Engineer: The target is an ABC transporter substrate-binding protein from the Acinetobacter calcoaceticus/baumannii complex, possibly just one domain of it: AWESAICVNKVELEKRKLPIPKTWEVLTNPNYKNLIVMPNPASSGTGYLDVTAWMQIWGEKQAWDYMQALDQNISQYPHSGSKPCKRAAQGEIPIGISFGYPA

The starting binder is a nanobody, numbered sequentially rather than by an antibody scheme: EVQLVESGGGLVQPGGSLRLSCTTSTSLSSIDVLGWYRQAPGKQRELVASIKTDGTTNYADSMKGRFTISRDNARNTVFLEMNNLTTEDTAVYYCNAILQRGPLTLSFYWGQGTQVTVSS

In silico complex, binder last:
Amino acid sequence: AWESAICVNKVELEKRKLPIPKTWEVLTNPNYKNLIVMPNPASSGTGYLDVTAWMQIWGEKQAWDYMQALDQNISQYPHSGSKPCKRAAQGEIPIGISFGYPA
Amino acid sequence: EVQLVESGGGLVQPGGSLRLSCTTSTSLSSIDVLGWYRQAPGKQRELVASIKTDGTTNYADSMKGRFTISRDNARNTVFLEMNNLTTEDTAVYYCNAILQRGPLTLSFYWGQGTQVTVSS
């Protein structure tokens, strides 16, 4: 099995007085502007799989609308599926999106 | 844990039709979203169609009108009917299941794939 998950640094969110996200959908809230890191969909297999999963769940139009809104909140698109959650754990950003096999 | 087994692939001439099947190891009603993907040589795996428990379907724009996803809950089977096939449809077709394991976690299960080859 493969998994995609949202990783949060609760301390970094608290410093900014922001709520902990409880769903995938709330990541488009503009309160999170520049506070999310995710793998690059164009150059990362894991970033691409996140996009296809959203298409599978919501359909193409809704998934593209979601990605367009989410893009405004993304600060970086690294080429690694594991880097976003590592950066969140290190306190570099409060929210990371990861993809991989469960531990 | 969900196991997925695809069948129904093969060689077909342009303009032909095929019906792919995917049998799941669990009840289809326990899976949040089922889908078909395909991967042509040298390309990334792309979504073809999906179907939810409530019967809602989604199709990639490029497949619109030619492909139909359906499900048979009694047989734990999801189908992909493919019509008017062209050589551009040549690919390995994969069945997929998405389960939401928690509010922030999605689990993905894949079958082994079935080859579809469209050639004169």

What does the site look like?

Analyst: The nanobody's CDR3 runs along the target's N-terminal strand, Trp2 to Ile6, and reaches target Trp24. Its framework and all three CDRs meet a target helix bearing Thr52, Gln56 and Ile57. All structures and binding outcomes here are computed, not measured.

Engineer: If we swap in Ile98Lys, does the binder hold onto the target any differently?

Analyst: Yes, it is predicted to lose hold. Ile98 in CDR3 rests against target Ala53, Gln56 and Ile57, whereas lysine yields no reliable pose. Burying a charge on that largely nonpolar patch is probably costly. The starting design remains the incumbent.

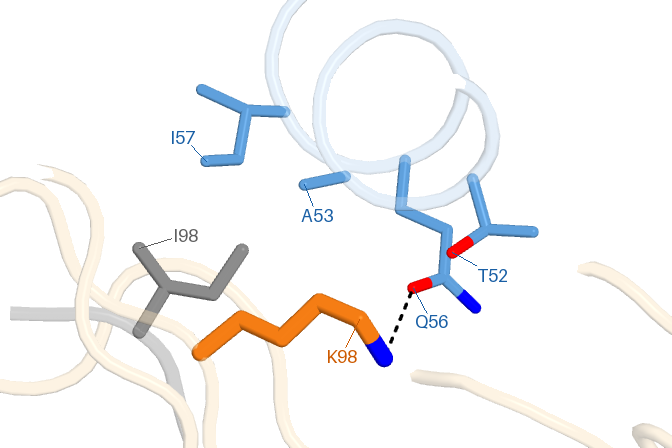
Ile98Lys near target Ala53, Gln56 and Ile57, with the old side chain gray, the new one orange and target residues blue. Only one of the repeated predictions is pictured each time, with dashes for its possible hydrogen bonds; a bond that most other predictions lack is treated as absent in the text.

Engineer: Is Val33Thr + Asn58Ser a stronger binder than the incumbent, or a weaker one?

Analyst: Neither; it is predicted to bind about equivalently. In CDR1, threonine keeps valine's contact with target Gln56 but loses Ile57. In CDR2, serine only grazes target Gly59 and Glu60, where asparagine leans on Gly59. The pair seems tolerated but is not kept.

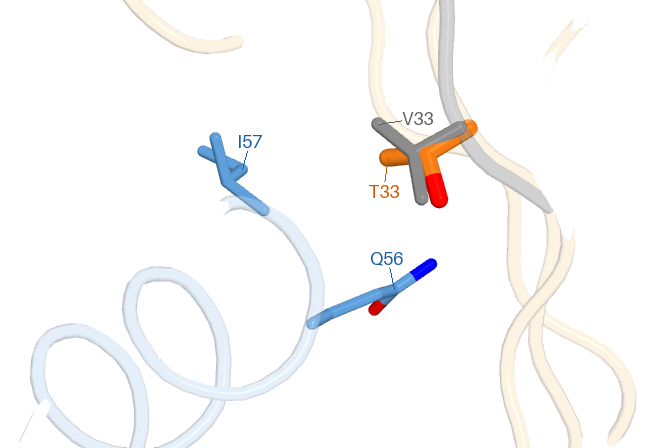
Val33Thr beside target Gln56 and Ile57.

Engineer: In which direction does Leu106Asn + Phe108Trp push binding?

Analyst: Downward, in the prediction. Both CDR3 residues pair backbone to backbone with the target strand. Leu106 also covers target Trp24 and Ile57, while Phe108 nestles among target Trp2, Glu3, Ser4, Ala53 and Phe99. The variant has no dependable pose; lost hydrophobic contact, added bulk or both could be responsible.

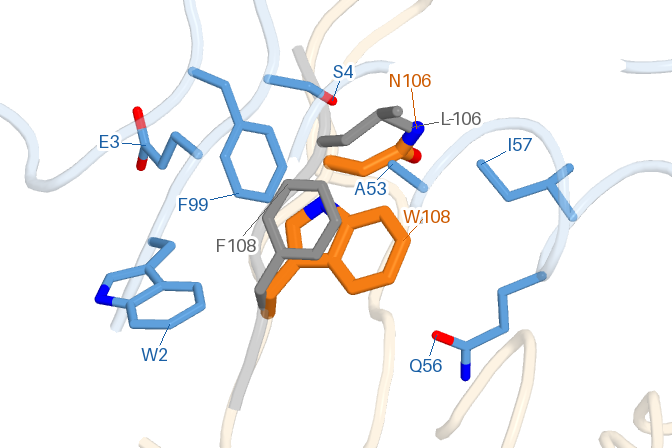
Leu106Asn + Phe108Trp amid target Trp2, Ser4, Ile57 and Phe99.

Engineer: Describe how Phe108Ile binds compared with the incumbent.

Analyst: It is expected to bind much as the incumbent does. Isoleucine keeps the backbone bond to target Trp2 and the packing against Trp2 and Phe99, but gives up Glu3, Ser4 and Ala53. An aromatic ring appears optional here. The incumbent stands.

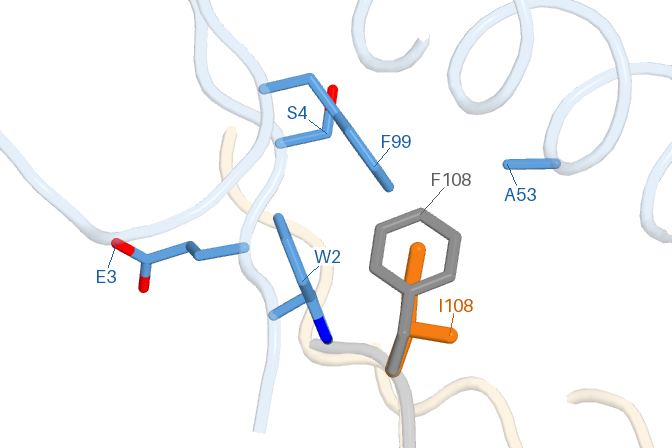
Phe108Ile near target Trp2, Ser4 and Phe99.

Engineer: Characterise the binding outcome of Leu106Arg.

Analyst: Greatly improved predicted binding, making this the new incumbent. The contacts alone don't explain it: arginine, like leucine, bonds to the backbone of target Ser4 and lies against Trp24 and Ile57. Plausibly its long stem preserves the packing while its flat, charged tip adds a cation–pi attraction to the tryptophan.

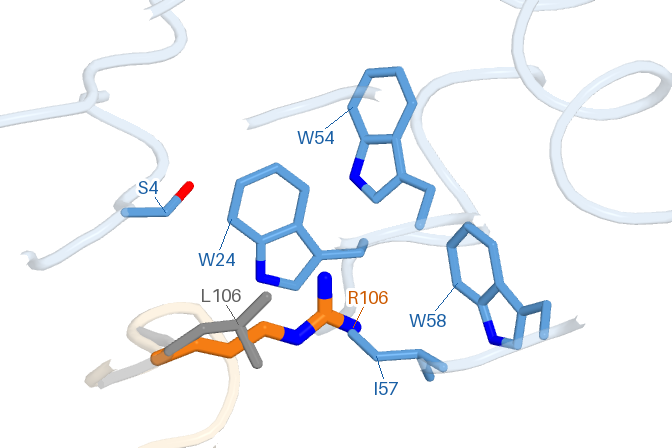
Leu106Arg with target Ser4, Trp24, Trp54, Ile57 and Trp58.

Engineer: Does Gly35Ser change the binder's hold?

Analyst: Yes, the modelled hold is far weaker. Gly35 in CDR1 just brushes target Gln56; serine presses against it and adds a hydrogen bond. That glutamine already bonds with binder Tyr37, Ser50 and Asn96, so another side chain may crowd a well-satisfied arrangement. An extra hydrogen bond need not be a gain.

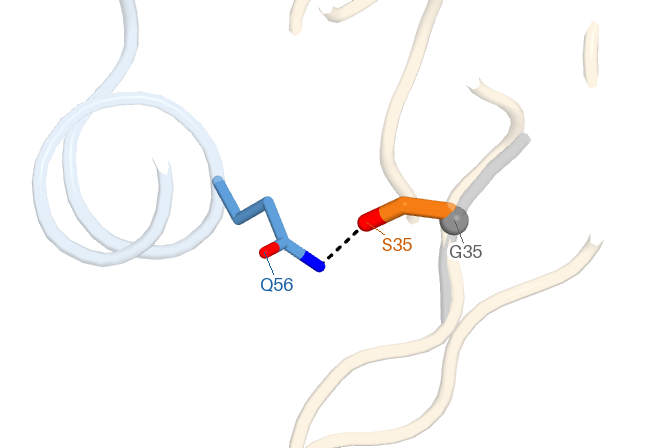
Gly35Ser next to target Gln56.

Engineer: Which better describes Arg106Tyr, stronger or weaker?

Analyst: Weaker, by prediction. Tyrosine retains the backbone bond to target Ser4 and the contacts with Trp24 and Ile57, so no lost partner explains the drop. The missing positive charge may matter.

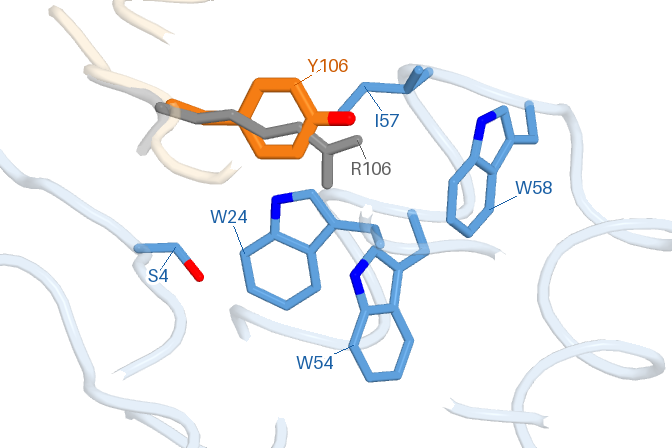
Arg106Tyr with target Ser4, Trp24 and Ile57.

Engineer: Which way does Arg106Lys move binding?

Analyst: Computed binding goes down. Lysine keeps the charge, the bond to target Ser4 and the contact with Ile57, but comes away from Trp24. Charge alone appears insufficient; arginine's broad guanidinium group probably suits the indole ring better.

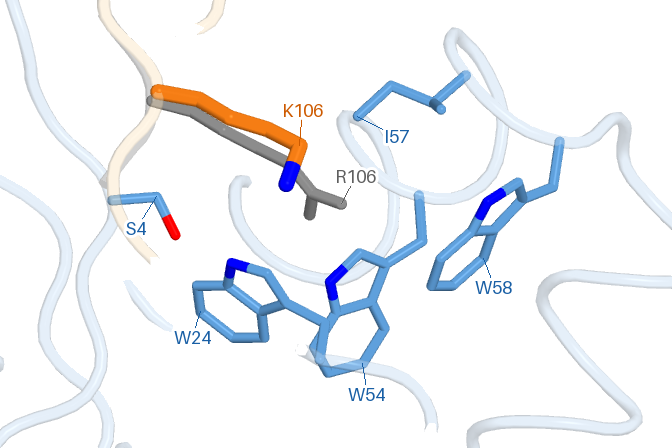
Arg106Lys near target Ser4, Trp24 and Ile57.

Engineer: How does Arg106Ser compare with the incumbent?

Analyst: It is predicted to bind much more weakly, with no trustworthy pose. Serine is presumably too short to span target Trp24 and Ile57, and backbone pairing with Ser4 may not suffice without that support. Arginine stays.

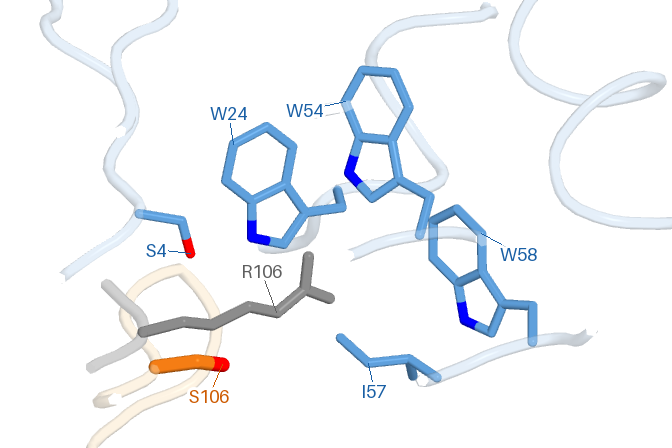
Arg106Ser alongside target Ser4, Trp24 and Ile57.

Engineer: What is the outcome of Leu104Ile?

Analyst: Impaired binding in the model. Both CDR3 side chains touch target Ile6, Lys22 and Thr23, the backbone pairing with Ile6 persists, and the variant even gains a backbone hydrogen bond to Trp24. The contacts don't account for the loss, though branching nearer the backbone may fit less comfortably.

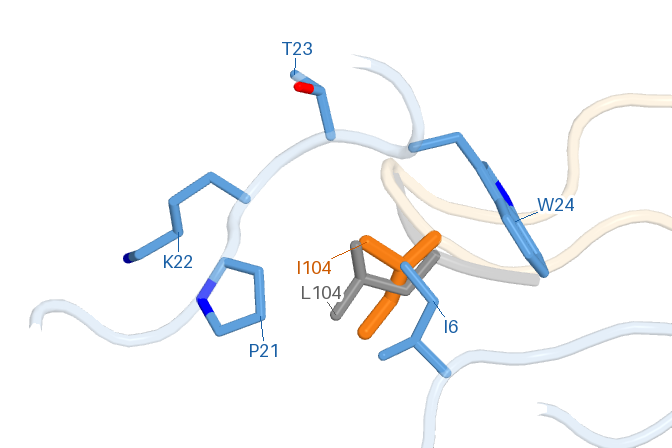
Leu104Ile among target Ile6, Lys22, Thr23 and Trp24.

Engineer: With Phe108His, does the binder hold on any differently?

Analyst: Yes, it is predicted to hold on better, and it becomes the incumbent. Histidine loses target Ala53 but keeps the backbone bond to Trp2 and the packing on Trp2, Glu3, Ser4 and Phe99. It also hydrogen-bonds to Ser4. A ring with a polar edge seems to suit this partly polar pocket, offering a bond that neither phenylalanine nor isoleucine makes.

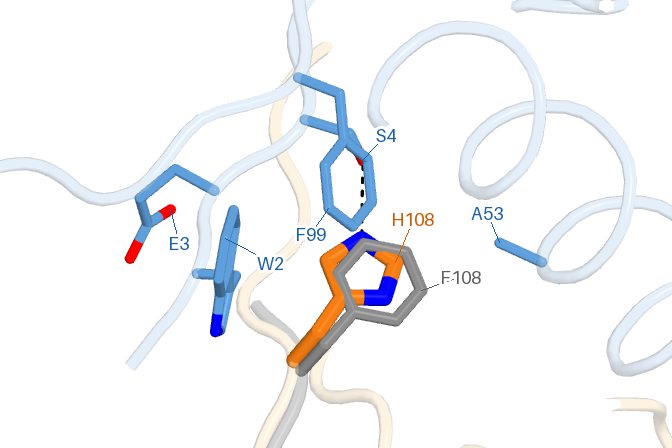
Phe108His with target Trp2, Glu3, Ser4 and Phe99.

Engineer: Is Gly35Ala + Asn58Asp the stronger binder or the weaker?

Analyst: Far weaker, as computed, and its placement is uncertain. Alanine might crowd target Gln56, as serine may. Aspartate replaces the asparagine against target Gly59 and could repel nearby Glu60. This variant cannot separate the two effects.

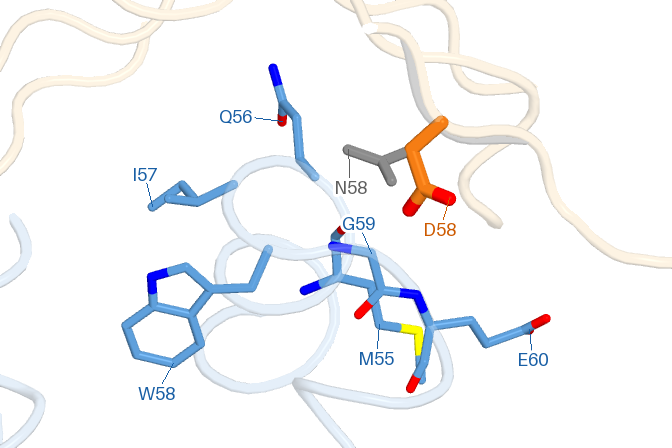
Asn58Asp near target Gly59 and Glu60, with the variant overlaid on the earlier design's pose.

Engineer: Where does Val33Leu push binding?

Analyst: Sharply downward in the prediction. Valine fits against target Gln56 and Ile57, while leucine gives no credible pose. Since valine-sized threonine is tolerated in its paired variant, leucine's extra reach or different branching is the likely problem.

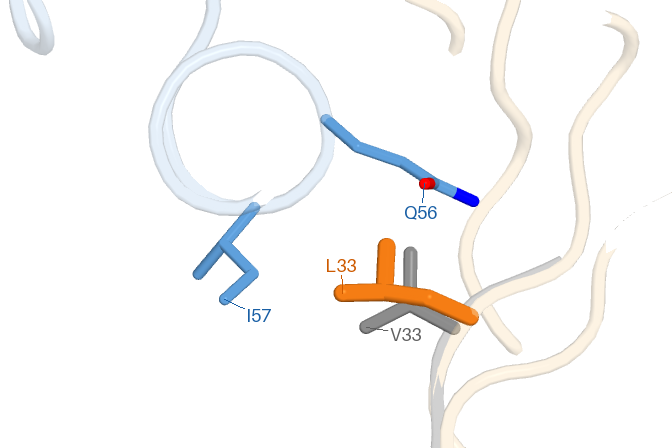
Val33Leu facing target Gln56 and Ile57.

Engineer: Describe Ile98Met + Pro103Leu against the incumbent.

Analyst: It is expected to bind far more weakly. Methionine keeps target Ile57 but loses Gln56, while leucine settles on target Lys22, which the CDR3 proline only skims. Elsewhere, binder Val33 gains a backbone bond to target Gln56, and binder Thr105 meets target Glu3. However, binder Tyr37 and His108 stop packing on target Thr52 and Glu3 respectively, and binder Arg45 loses its bond to target Tyr48. The interface seems to shift, and either mutation could be the cause.

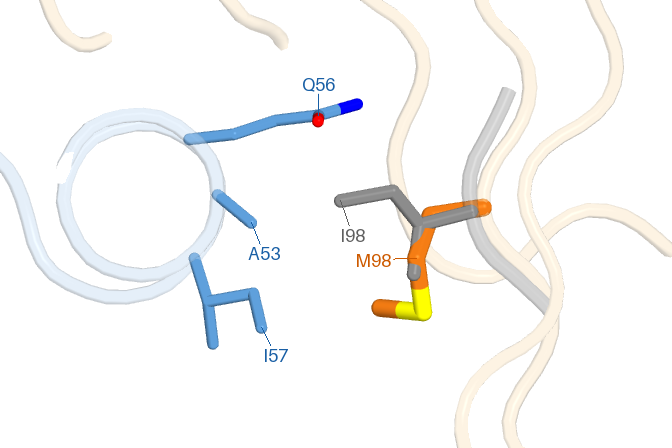
Ile98Met near target Ala53, Gln56 and Ile57.

Engineer: How would you characterise Ser50His?

Analyst: Severely impaired predicted binding. Ser50 in CDR2 sits against target Gln56 and hydrogen-bonds to its backbone. With histidine, no convincing pose emerges, probably because the ring cannot fit where a small hydroxyl does.

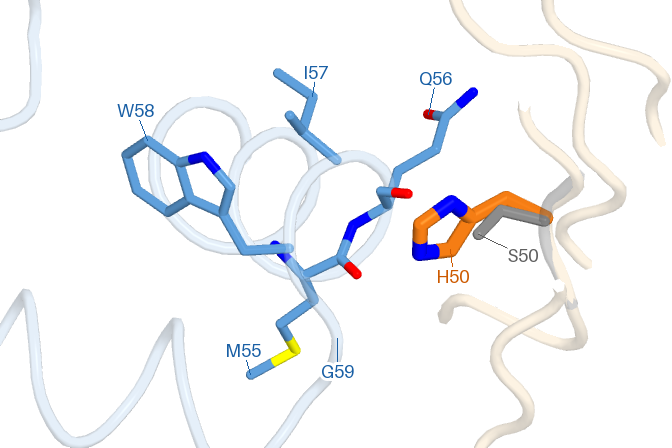
Ser50His near target Gln56 and Ile57, with the variant overlaid on the earlier design's pose.

Engineer: If we swap in Leu34Ile + Thr105Arg, does the hold change?

Analyst: Yes, the predicted hold improves, and both mutations join the incumbent. Before and after, CDR1 position 34 only grazes target Gln56, and CDR3 position 105 only grazes target Glu3, Ser4, Ala5 and Trp24. Binder Asn96 gains packing and a backbone bond with target Gln56, while binder Lys52 stops packing on target Ile57. Subtle reseating or arginine's attraction to Glu3 might help, but neither mutation can be credited alone.

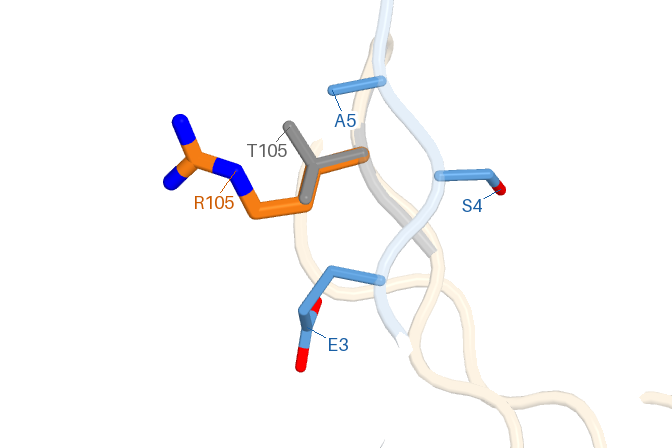
Thr105Arg beside target Glu3, Ser4 and Ala5.

Engineer: Is Arg106His stronger or weaker than that incumbent?

Analyst: Weaker, the model suggests. Histidine keeps the backbone bond to target Ser4 and the contact with Trp24, but loses Ile57. Shorter and mostly uncharged, it apparently cannot do arginine's whole job.

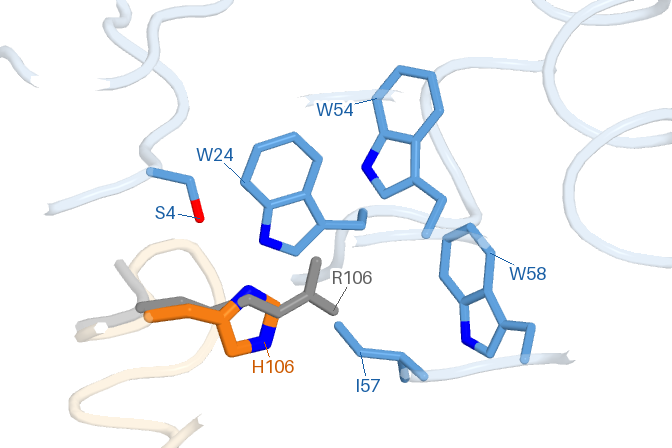
Arg106His with target Ser4, Trp24 and Ile57.

Engineer: In which direction does Gly35Tyr + Asn58Thr push binding?

Analyst: Steeply downward, by prediction, leaving no reliable pose. Tyrosine puts a large ring where glycine leaves room for target Gln56, and threonine alters the residue against target Gly59. Crowding at 35 would fit every variant there, although threonine's share is unknown.

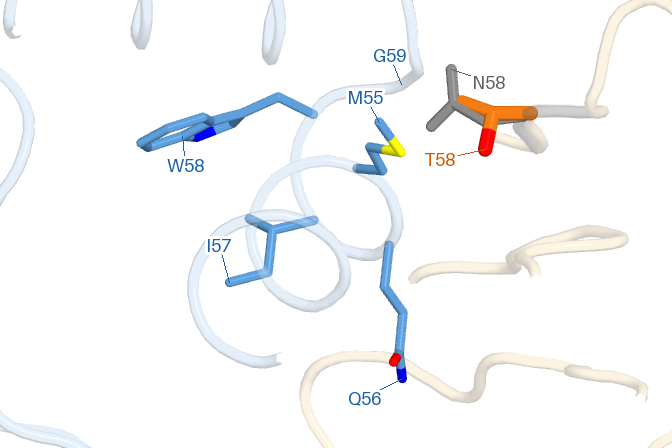
Asn58Thr near target Gln56 and Gly59, with the variant overlaid on the earlier design's pose.

Engineer: Which design comes out best overall?

Analyst: The one carrying Leu34Ile + Thr105Arg + Leu106Arg + Phe108His. It has a confidently modelled interface and is predicted to bind far better than the start: EVQLVESGGGLVQPGGSLRLSCTTSTSLSSIDVIGWYRQAPGKQRELVASIKTDGTTNYADSMKGRFTISRDNARNTVFLEMNNLTTEDTAVYYCNAILQRGPLRRSHYWGQGTQVTVSS

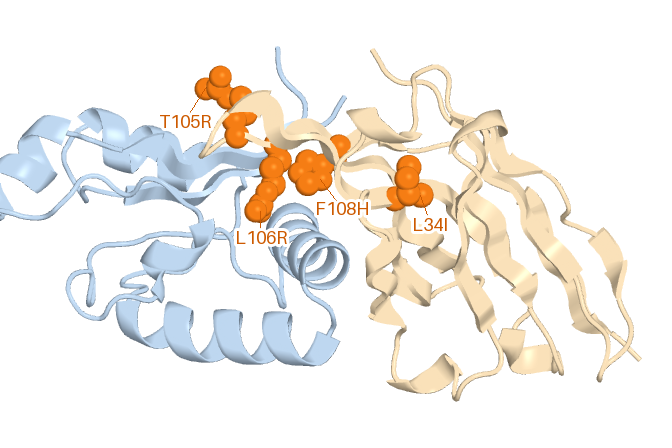
The whole final complex, with the target pale blue, the binder pale orange and side chains differing from the start as orange spheres.

Engineer: So what does this target want from a binder?

Analyst: The predictions favor a CDR3 whose positions 104, 106 and 108 pair with the backbone of target Ile6, Ser4 and Trp2. They prefer leucine to isoleucine at 104, arginine at 106 to span target Trp24 and Ile57, and histidine at 108 to combine packing with a bond to target Ser4. Ile34 and Arg105 are supported only as a pair.

At the helix, they favor keeping the close fit around target Gln56: hydrogen bonds from binder Tyr37, Ser50 and Asn96, compact branched side chains at 33 and 98, and glycine at 35. They argue against added bulk at 33, 35 or 50, lysine at 98 and a short polar residue at 106, even though an added side chain can sometimes offer another hydrogen bond.